Mutating a minibinder against an RBP11-like protein from Lotharella

The target is a Lotharella protein containing a DNA-directed RNA polymerase RBP11-like dimerisation domain, and the sequence used here may be just one domain of it. The binding site is mostly helical, with contributions from strands and loops, and it mixes leucines and isoleucines with polar and charged residues.

Target sequence: MYFTHKILIEGENYTLGNLIIFFFKKNYFVKYSNYEVLHPLREVLLLYITIKKDSKIHIILRDCLKVIKIFLKLLIKIIMKNTDIK

The starting design, a minibinder of 92 residues: MNIKEILKFIFIFLDELVDLMKKFEEIQKNKDDDGDDARQFNLLFKILRIIKAMLMFIKFNGGNSDPKKAEKLMKALKDSIDEFREAVEEAQ

The predicted pose of the binder on its target:
Amino acid sequence: MYFTHKILIEGENYTLGNLIIFFFKKNYFVKYSNYEVLHPLREVLLLYITIKKDSKIHIILRDCLKVIKIFLKLLIKIIMKNTDIK
Amino acid sequence: MNIKEILKFIFIFLDELVDLMKKFEEIQKNKDDDGDDARQFNLLFKILRIIKAMLMFIKFNGGNSDPKKAEKLMKALKDSIDEFREAVEEAQ
């Protein structure tokens, strides 16, 4: 019923990994997500995403974008509160 | 850079990121069931790289910065936004 996607991301480490997992864990269609940094000195991130086998990637992406937009709106509010921007 | 200057700088990139996300969403409306799983996730990862670069820039410059590190983080932010802009333009 569930399928685990493995995605290799070069040039990244735990910093992006933590951010990816933060947004994925808020997604209803993502059952499990985690990452590994495959080598201490290398910047290679292996991402594990477990979703329902028949899940449409477009729906998962759309839901993640919705959460990201909420985050960006909050960030914009904080900036406007601390600056003179309208 | 003081905190107000840092936040005004970040706001410019936030404004562009939001605009690019709107363009990407409109492109996705016109496409159904396209691309493989890895390509679709890679677009999401480009957005998250921008957010990472913004947060790192804010964190580093809020703590009294080395000018060379600030320049490096600024370049990383510009490069990440350029990469996403190119992906959106190719999709159009």
């Amino acid at each position: 019923m569930y399928f685990t996607h493995k995605i290799l991301i070069e040039g990244e480490n735990y910093t992006l990994g933590n951010l990816i997992i933060f947004f994925f864990k808020k997604n209803y269609f993502v059952k499990y997500s985690n990452y590994e940094v495959l080598h201490p000195l290398r910047e290679v991130l292996l991402l594990y995403i477990t979703i329902k086998k028949d899940s449409k990637i477009h729906i998962i992406l759309r839901d993640c974008l919705k959460v990201i937009k909420i985050f960006l709106k909050l960030l914009i509010k904080i900036i406007m509160k601390n600056t003179d921007i309208k | 850079m003081n905190i107000k200057e840092i936040l005004k700088f970040i706001f410019i990139f936030l404004d562009e990121l939001v605009d690019l996300m709107k363009k990407f969403e409109e492109i996705q409306k016109n496409k159904d069931d396209d691309g493989d799983d890895a390509r679709q996730f890679n677009l999401l990862f480009k957005i998250l790289r921008i957010i990472k670069a913004m947060l790192m820039f804010i964190k580093f410059n809020g703590g009294n910065s080395d000018p060379k590190k600030a320049e490096k983080l600024m370049k990383a932010l510009k490069d990440s936004i350029d990469e996403f802009r190119e992906a959106v333009e190719e999709a159009q």

The binder meets the target mainly through two helices. The first lies along the target from Leu65 to Ile85, while the second reaches target residues including Ile9, Glu12, Leu19 and Leu61. Each round mutates the binder and compares the result with the reference, meaning the best design so far. All structures and outcomes here are computed predictions, judged at the interface, and none is measured.

Round 1 puts tyrosine in place of both Lys4 and Ile51, and the prediction is strongly unfavorable. Position 4 only grazes the target either way. Binder Ile51 rests against the target's Leu19, Phe71 and Leu72, and tyrosine also reaches Phe23 and Leu75, but binder Leu14, Phe41 and Leu44 each lose a contact. The larger ring may gain its new partners by disturbing the packing around it.

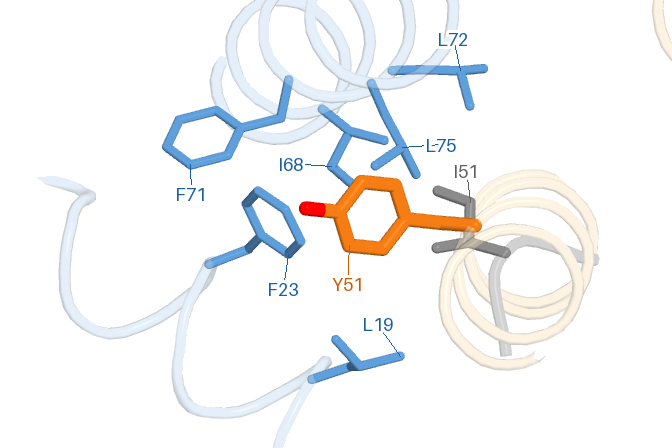
Tyrosine in place of Ile51 near target Leu19, Phe71 and Leu72, with the old side chain gray, the new one orange and target residues blue. Dashes in these pictures mark polar contacts in a single prediction; the text counts only contacts that most of the models share.

Computed for round 2, with threonine in place of both Phe11 and Asp37: weaker binding. Binder Phe11 lies against the target's Ile79 and Ile85, and binder Asp37 against its His5 and Ile57, whereas both threonines only skim the surface. At position 11, a short, partly polar side chain is plausibly a poor substitute for a broad hydrophobic ring.

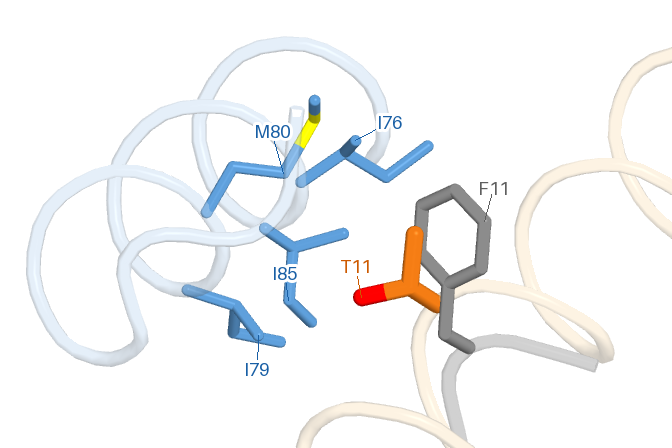
Threonine in place of Phe11, with target Ile76, Ile79, Met80 and Ile85.

Round 3 tries tyrosine in place of Lys8 and arginine in place of Phe24: a probable large impairment, as modeled. Binder Lys8 touches the target's Thr83 and Ile85, and binder Phe24 covers its Leu65. Neither replacement finds a lasting partner, and the binder shifts on the target.

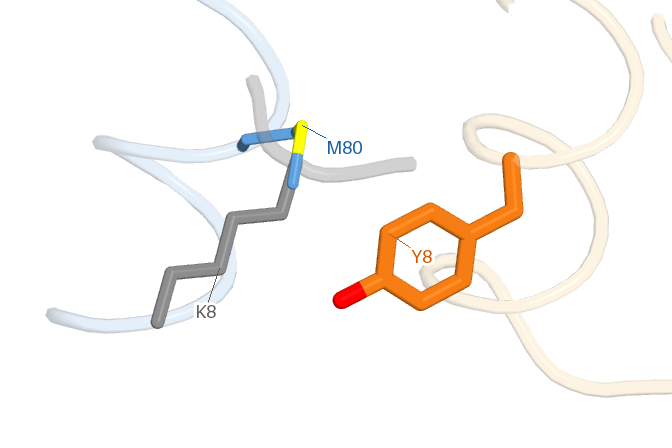
Tyrosine in place of Lys8 near target Met80, with the old binder overlaid on the new pose.

Round 4 models serine in place of Phe45 and valine in place of Ile47, which appear to impair binding severely. Binder Phe45 sits among the target's Ile7, Ile9, Ile20 and Leu47, a hydrophobic cluster that serine hardly reaches. Valine likewise loosens the contact of binder position 47 with target Ile68. Both smaller side chains probably leave space unfilled.

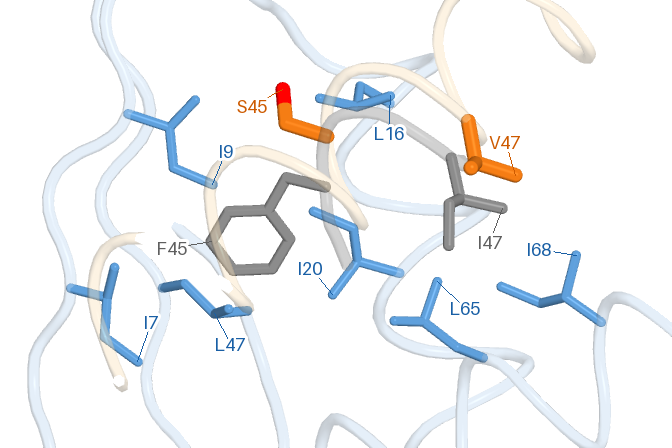
Serine in place of Phe45 and valine in place of Ile47, with target Ile9, Ile20, Leu47 and Ile68.

In round 5, valine in place of Leu14 and methionine in place of Glu25 are predicted to be highly unfavorable. In the reference, binder Leu14 meets target Leu75, and binder Glu25 forms a salt bridge, a pairing of opposite charges, with target Lys69. The variant cannot be placed reliably on the target, so its contacts are unknown.

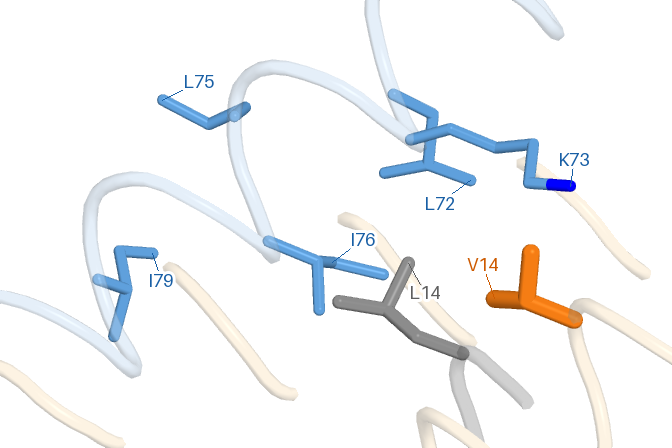
Valine in place of Leu14, with target Leu72, Leu75 and Ile76.

Computed for glutamate in place of Leu7 and isoleucine in place of Leu48, in round 6: much weaker binding. Binder Leu7 leans on the target's Ile79 and Thr83, and binder Leu48 on its Leu19, Ile20, Phe23 and Ile68. No dependable arrangement emerges for the variant. A charge beside a nonpolar patch could be responsible, as could isoleucine's different branching.

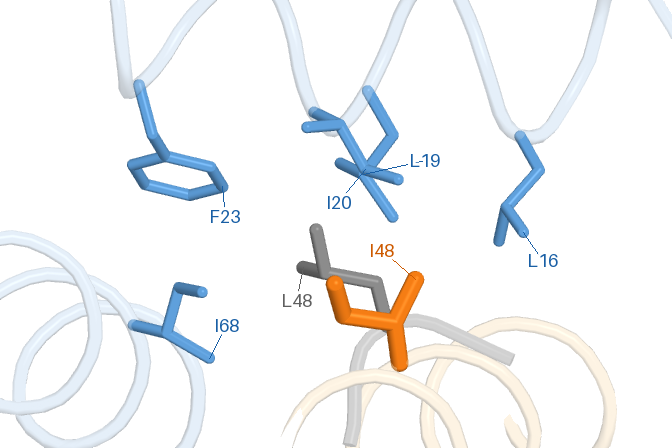
Isoleucine in place of Leu48, with target Leu19, Ile20, Phe23 and Ile68.

Round 7 tries glutamate in place of Gln40 and glutamine in place of Leu44: a probable improvement, as modeled. Binder position 40 leaves target Ile57 to touch His58 and form a salt bridge with Arg62. Binder Leu44 contacts the target's Phe24, Leu61 and Cys64, while glutamine lies against His58, Leu61 and Leu65 and hydrogen-bonds to the His58 backbone. Both new polar groups find partners, which may explain the gain, though their shares cannot be separated. This design becomes the reference.

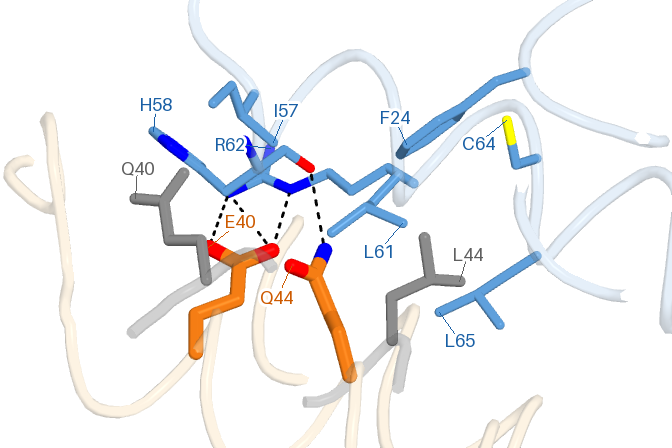
Glutamine in place of Leu44 and glutamate in place of Gln40, with target His58, Leu61, Arg62 and Leu65.

What is modeled in round 8 is asparagine in place of Glu25 and methionine in place of Gln44, and the pair appears to impair binding greatly. Asparagine turns the salt bridge with target Lys69 into a hydrogen bond. Methionine reaches the target's Phe24 and Ile68 but gives up the backbone bond to His58, and the binder moves. Extra hydrophobic contact does not seem to repay the polar losses.

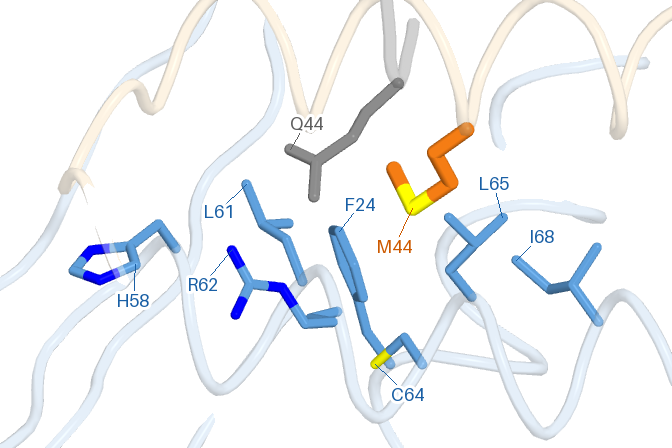
Methionine in place of Gln44, with target Phe24, His58, Leu61, Leu65 and Ile68.

Round 9 puts tryptophan in place of both Phe45 and Ile51, with a very unfavorable prediction. Binder Phe45 nestles among the target's Ile9, Ile20, Leu47 and Leu61, and binder Ile51 against its Leu19 and Leu72. The variant has no trustworthy placement, so crowding by the larger rings is only a guess.

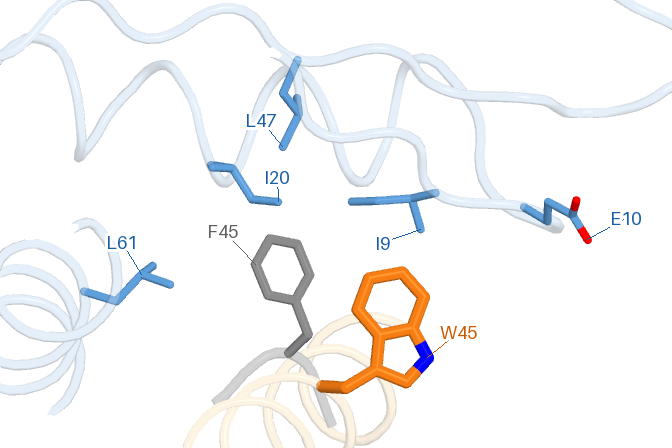
Tryptophan in place of Phe45 near target Ile9, Ile20, Leu47 and Leu61, with the variant overlaid on the earlier design's pose.

Computed for round 10, with arginine in place of Leu14 and glutamate in place of Asp36: far weaker binding. Binder Leu14 fits against the target's Leu72, Leu75 and Ile76, whereas arginine merely brushes Ile76 and Lys86 in a shifted complex. Position 36, in a binder loop, has little contact to lose, so a charge on the hydrophobic patch is the likelier cause.

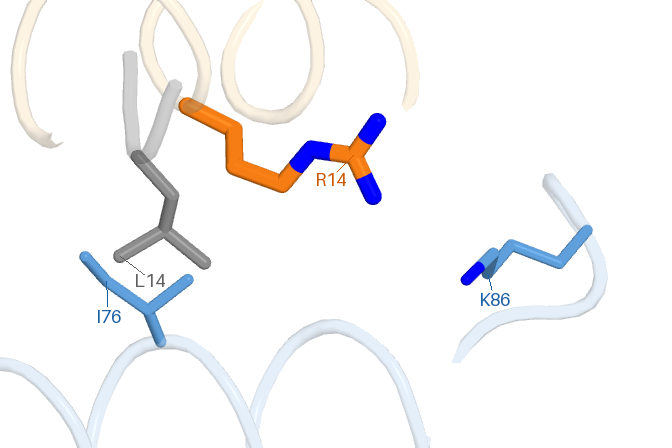
Arginine in place of Leu14 near target Ile76 and Lys86, with the old binder overlaid on the new pose.

Round 11 tries arginine in place of Glu40 and valine in place of Ile51: a probable major impairment in the model. Arginine still touches target His58 but cannot pair with the equally positive Arg62. Valine keeps target Leu19 and exchanges Leu72 for Ile68. The lost salt bridge is a natural suspect, although the smaller side chain may contribute.

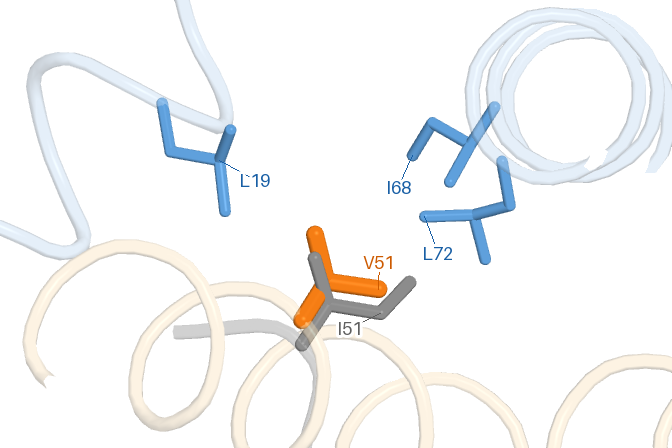
Valine in place of Ile51, with target Leu19, Ile68 and Leu72.

Round 12 models tryptophan in place of Phe11 and methionine in place of Gln44, and binding appears to suffer badly. Tryptophan keeps the same target partners, Ile76, Ile79, Met80 and Ile85, though nearby binder Ile10 and Leu14 each lose a contact. Methionine again trades the bond to target His58 for nonpolar packing. Two setbacks sharing that trade suggest, without proving, that the hydrogen bond matters.

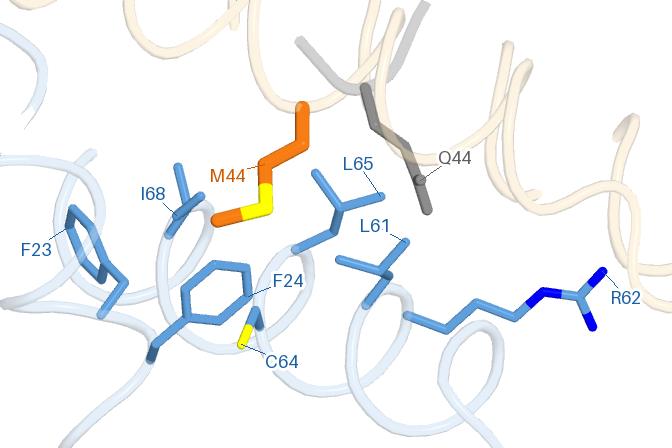
Methionine in place of Gln44, with target Phe24, Cys64, Leu65 and Ile68.

In round 13, glutamine in place of Glu25 and lysine in place of Asp37 are predicted to be strongly unfavorable. Binder Glu25 lies against target Lys66 and pairs with Lys69, while binder Asp37 just grazes target His58. The variant's position is too uncertain to read contacts from, but both mutations make the binder more positive, which may be unwelcome beside a lysine-rich helix.

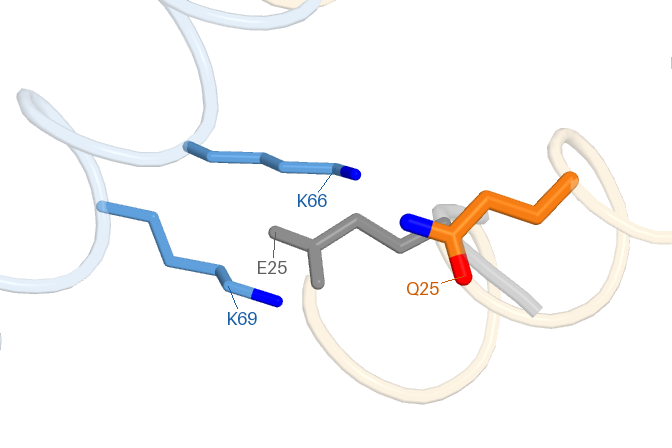
Glutamine in place of Glu25, with target Lys66 and Lys69.

Computed for isoleucine in place of Glu25 and asparagine in place of Lys52, in round 14: much weaker binding. Binder Lys52 pairs with the target's Glu12 and rests on its Thr15 and Leu16. The mutations remove the charges needed for that bridge and for the one to target Lys69, a plausible cause, though there is no reliable complex to inspect.

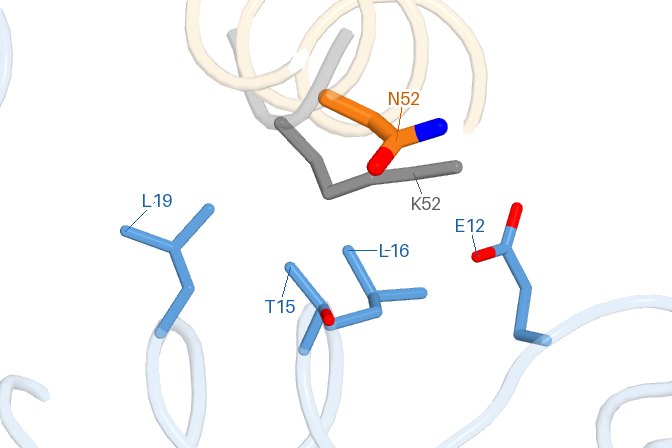
Asparagine in place of Lys52 near target Glu12, Thr15 and Leu16, with the variant overlaid on the earlier design's pose.

Round 15 tries glutamate in place of Lys22 and threonine in place of Ala53: a probable improvement, by prediction. Binder Lys22 holds a positive charge close to target Lys73. Glutamate turns that likely repulsion into a salt bridge and also lies against target Lys69. Binder position 53 has no stable target contact before or after, so the charge reversal is the likelier explanation, although it is not tested alone. Both mutations enter the reference.

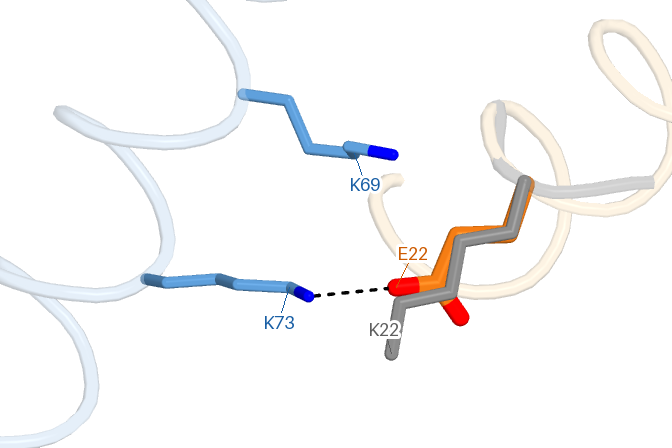
Glutamate in place of Lys22, with target Lys69 and Lys73.

What is modeled in round 16 is glutamate in place of Asp37 and lysine in place of Arg49, and binding appears essentially unaffected. Glutamate adds a hydrogen bond to target His58, and binder Asp34 gains a salt bridge to target Lys56. Lysine still touches target Glu12 but loses arginine's salt bridge to it. Gains and loss may cancel, and the reference stays.

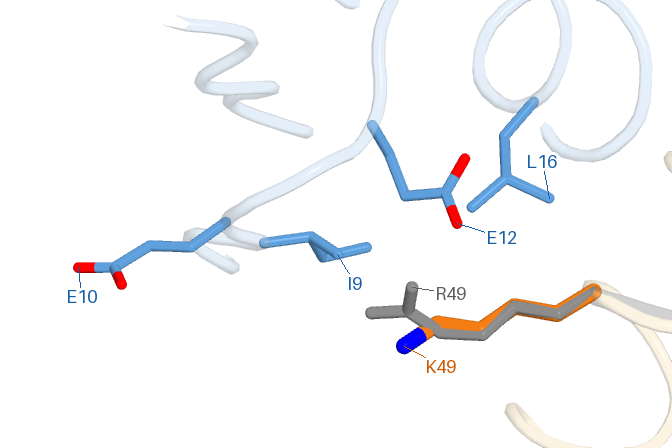
Lysine in place of Arg49, with target Ile9, Glu10, Glu12 and Leu16.

Round 17 puts glycine in place of Asp33 and glutamate in place of Asp37, with no appreciable predicted effect. Binder position 33 is in a loop that does not engage the target there, and either acid at position 37 rests on target His58. Neither mutation is kept.

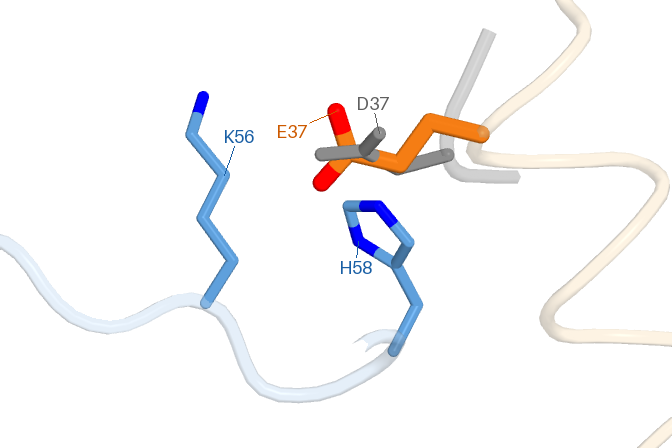
Glutamate in place of Asp37, with target Lys56 and His58.

Computed for round 18, with lysine in place of Leu14 and arginine in place of Lys52: far weaker binding. Arginine preserves the bridge to target Glu12, though it loses Leu16. Lysine keeps target Ile76 but leaves Leu72 and Leu75, and the binder shifts. As in round 10, a charge at position 14 seems poorly tolerated.

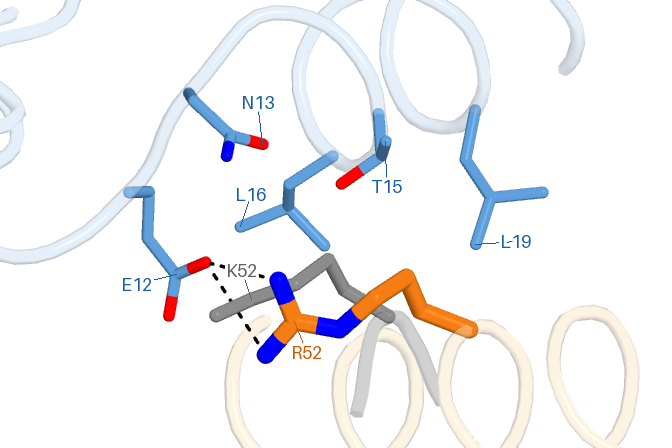
Arginine in place of Lys52, with target Glu12, Thr15 and Leu16.

Round 19 tries alanine in place of Val18 and proline in place of Asp32: a probable large impairment, as modeled. Binder Val18 fits among the target's Lys69, Leu72 and Lys73, while alanine scarcely reaches Lys69. Lost packing could explain the result, but proline might also strain the binder's loop without engaging the target.

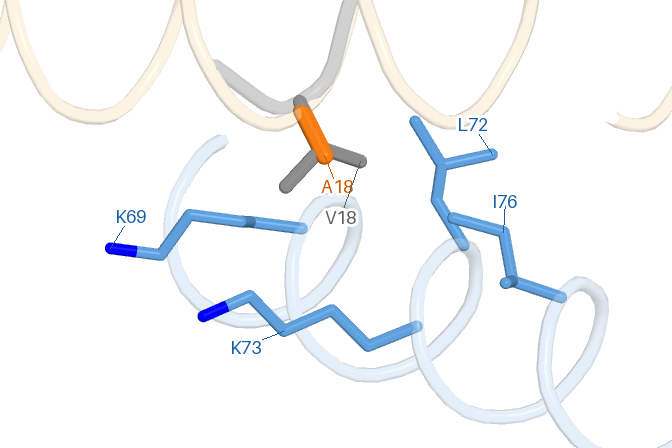
Alanine in place of Val18, with target Lys69, Leu72 and Lys73.

The best design overall comes from round 15 and is predicted to be far better than the start. It carries glutamate in place of Lys22 and of Gln40, glutamine in place of Leu44, and threonine in place of Ala53.

Final sequence: MNIKEILKFIFIFLDELVDLMEKFEEIQKNKDDDGDDAREFNLQFKILRIIKTMLMFIKFNGGNSDPKKAEKLMKALKDSIDEFREAVEEAQ

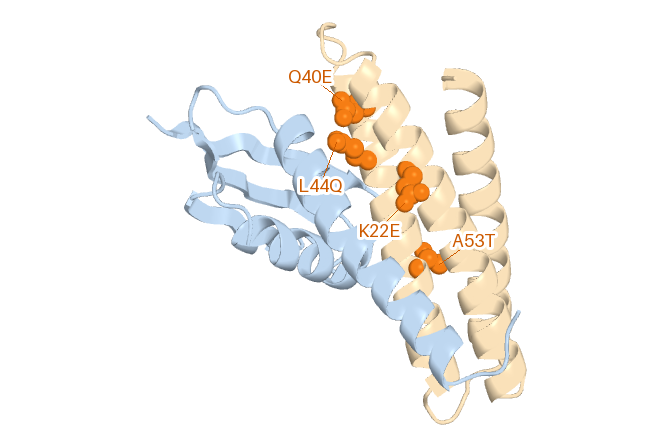
The final complex, with the target pale blue, the binder pale orange and the side chains that differ from the start as orange spheres.

Because the mutations come in pairs, the preferences at single positions are inferences. The predictions favor a hydrophobic center of well-matched size. On the binder's first helix, Leu7, Phe11, Leu14 and Val18 cover the target from around Leu72 to Ile85. On the second, Phe45, Leu48 and Ile51 meet the target around Ile9, Leu19 and Ile20. Designs that shrink these side chains, enlarge them to tyrosine or tryptophan, or give them a charge all fare worse.

Around that center, the predictions favor polar groups with specific partners: binder Glu22, Glu25 and Glu40 facing target Lys73, Lys69 and Arg62 respectively, binder Lys52 facing target Glu12, and binder Gln44 bonding to the backbone of target His58. Either acid serves at binder position 37. They argue against neutralizing binder Glu25, making position 44 hydrophobic, or placing positive charge opposite the target's lysine-rich helix.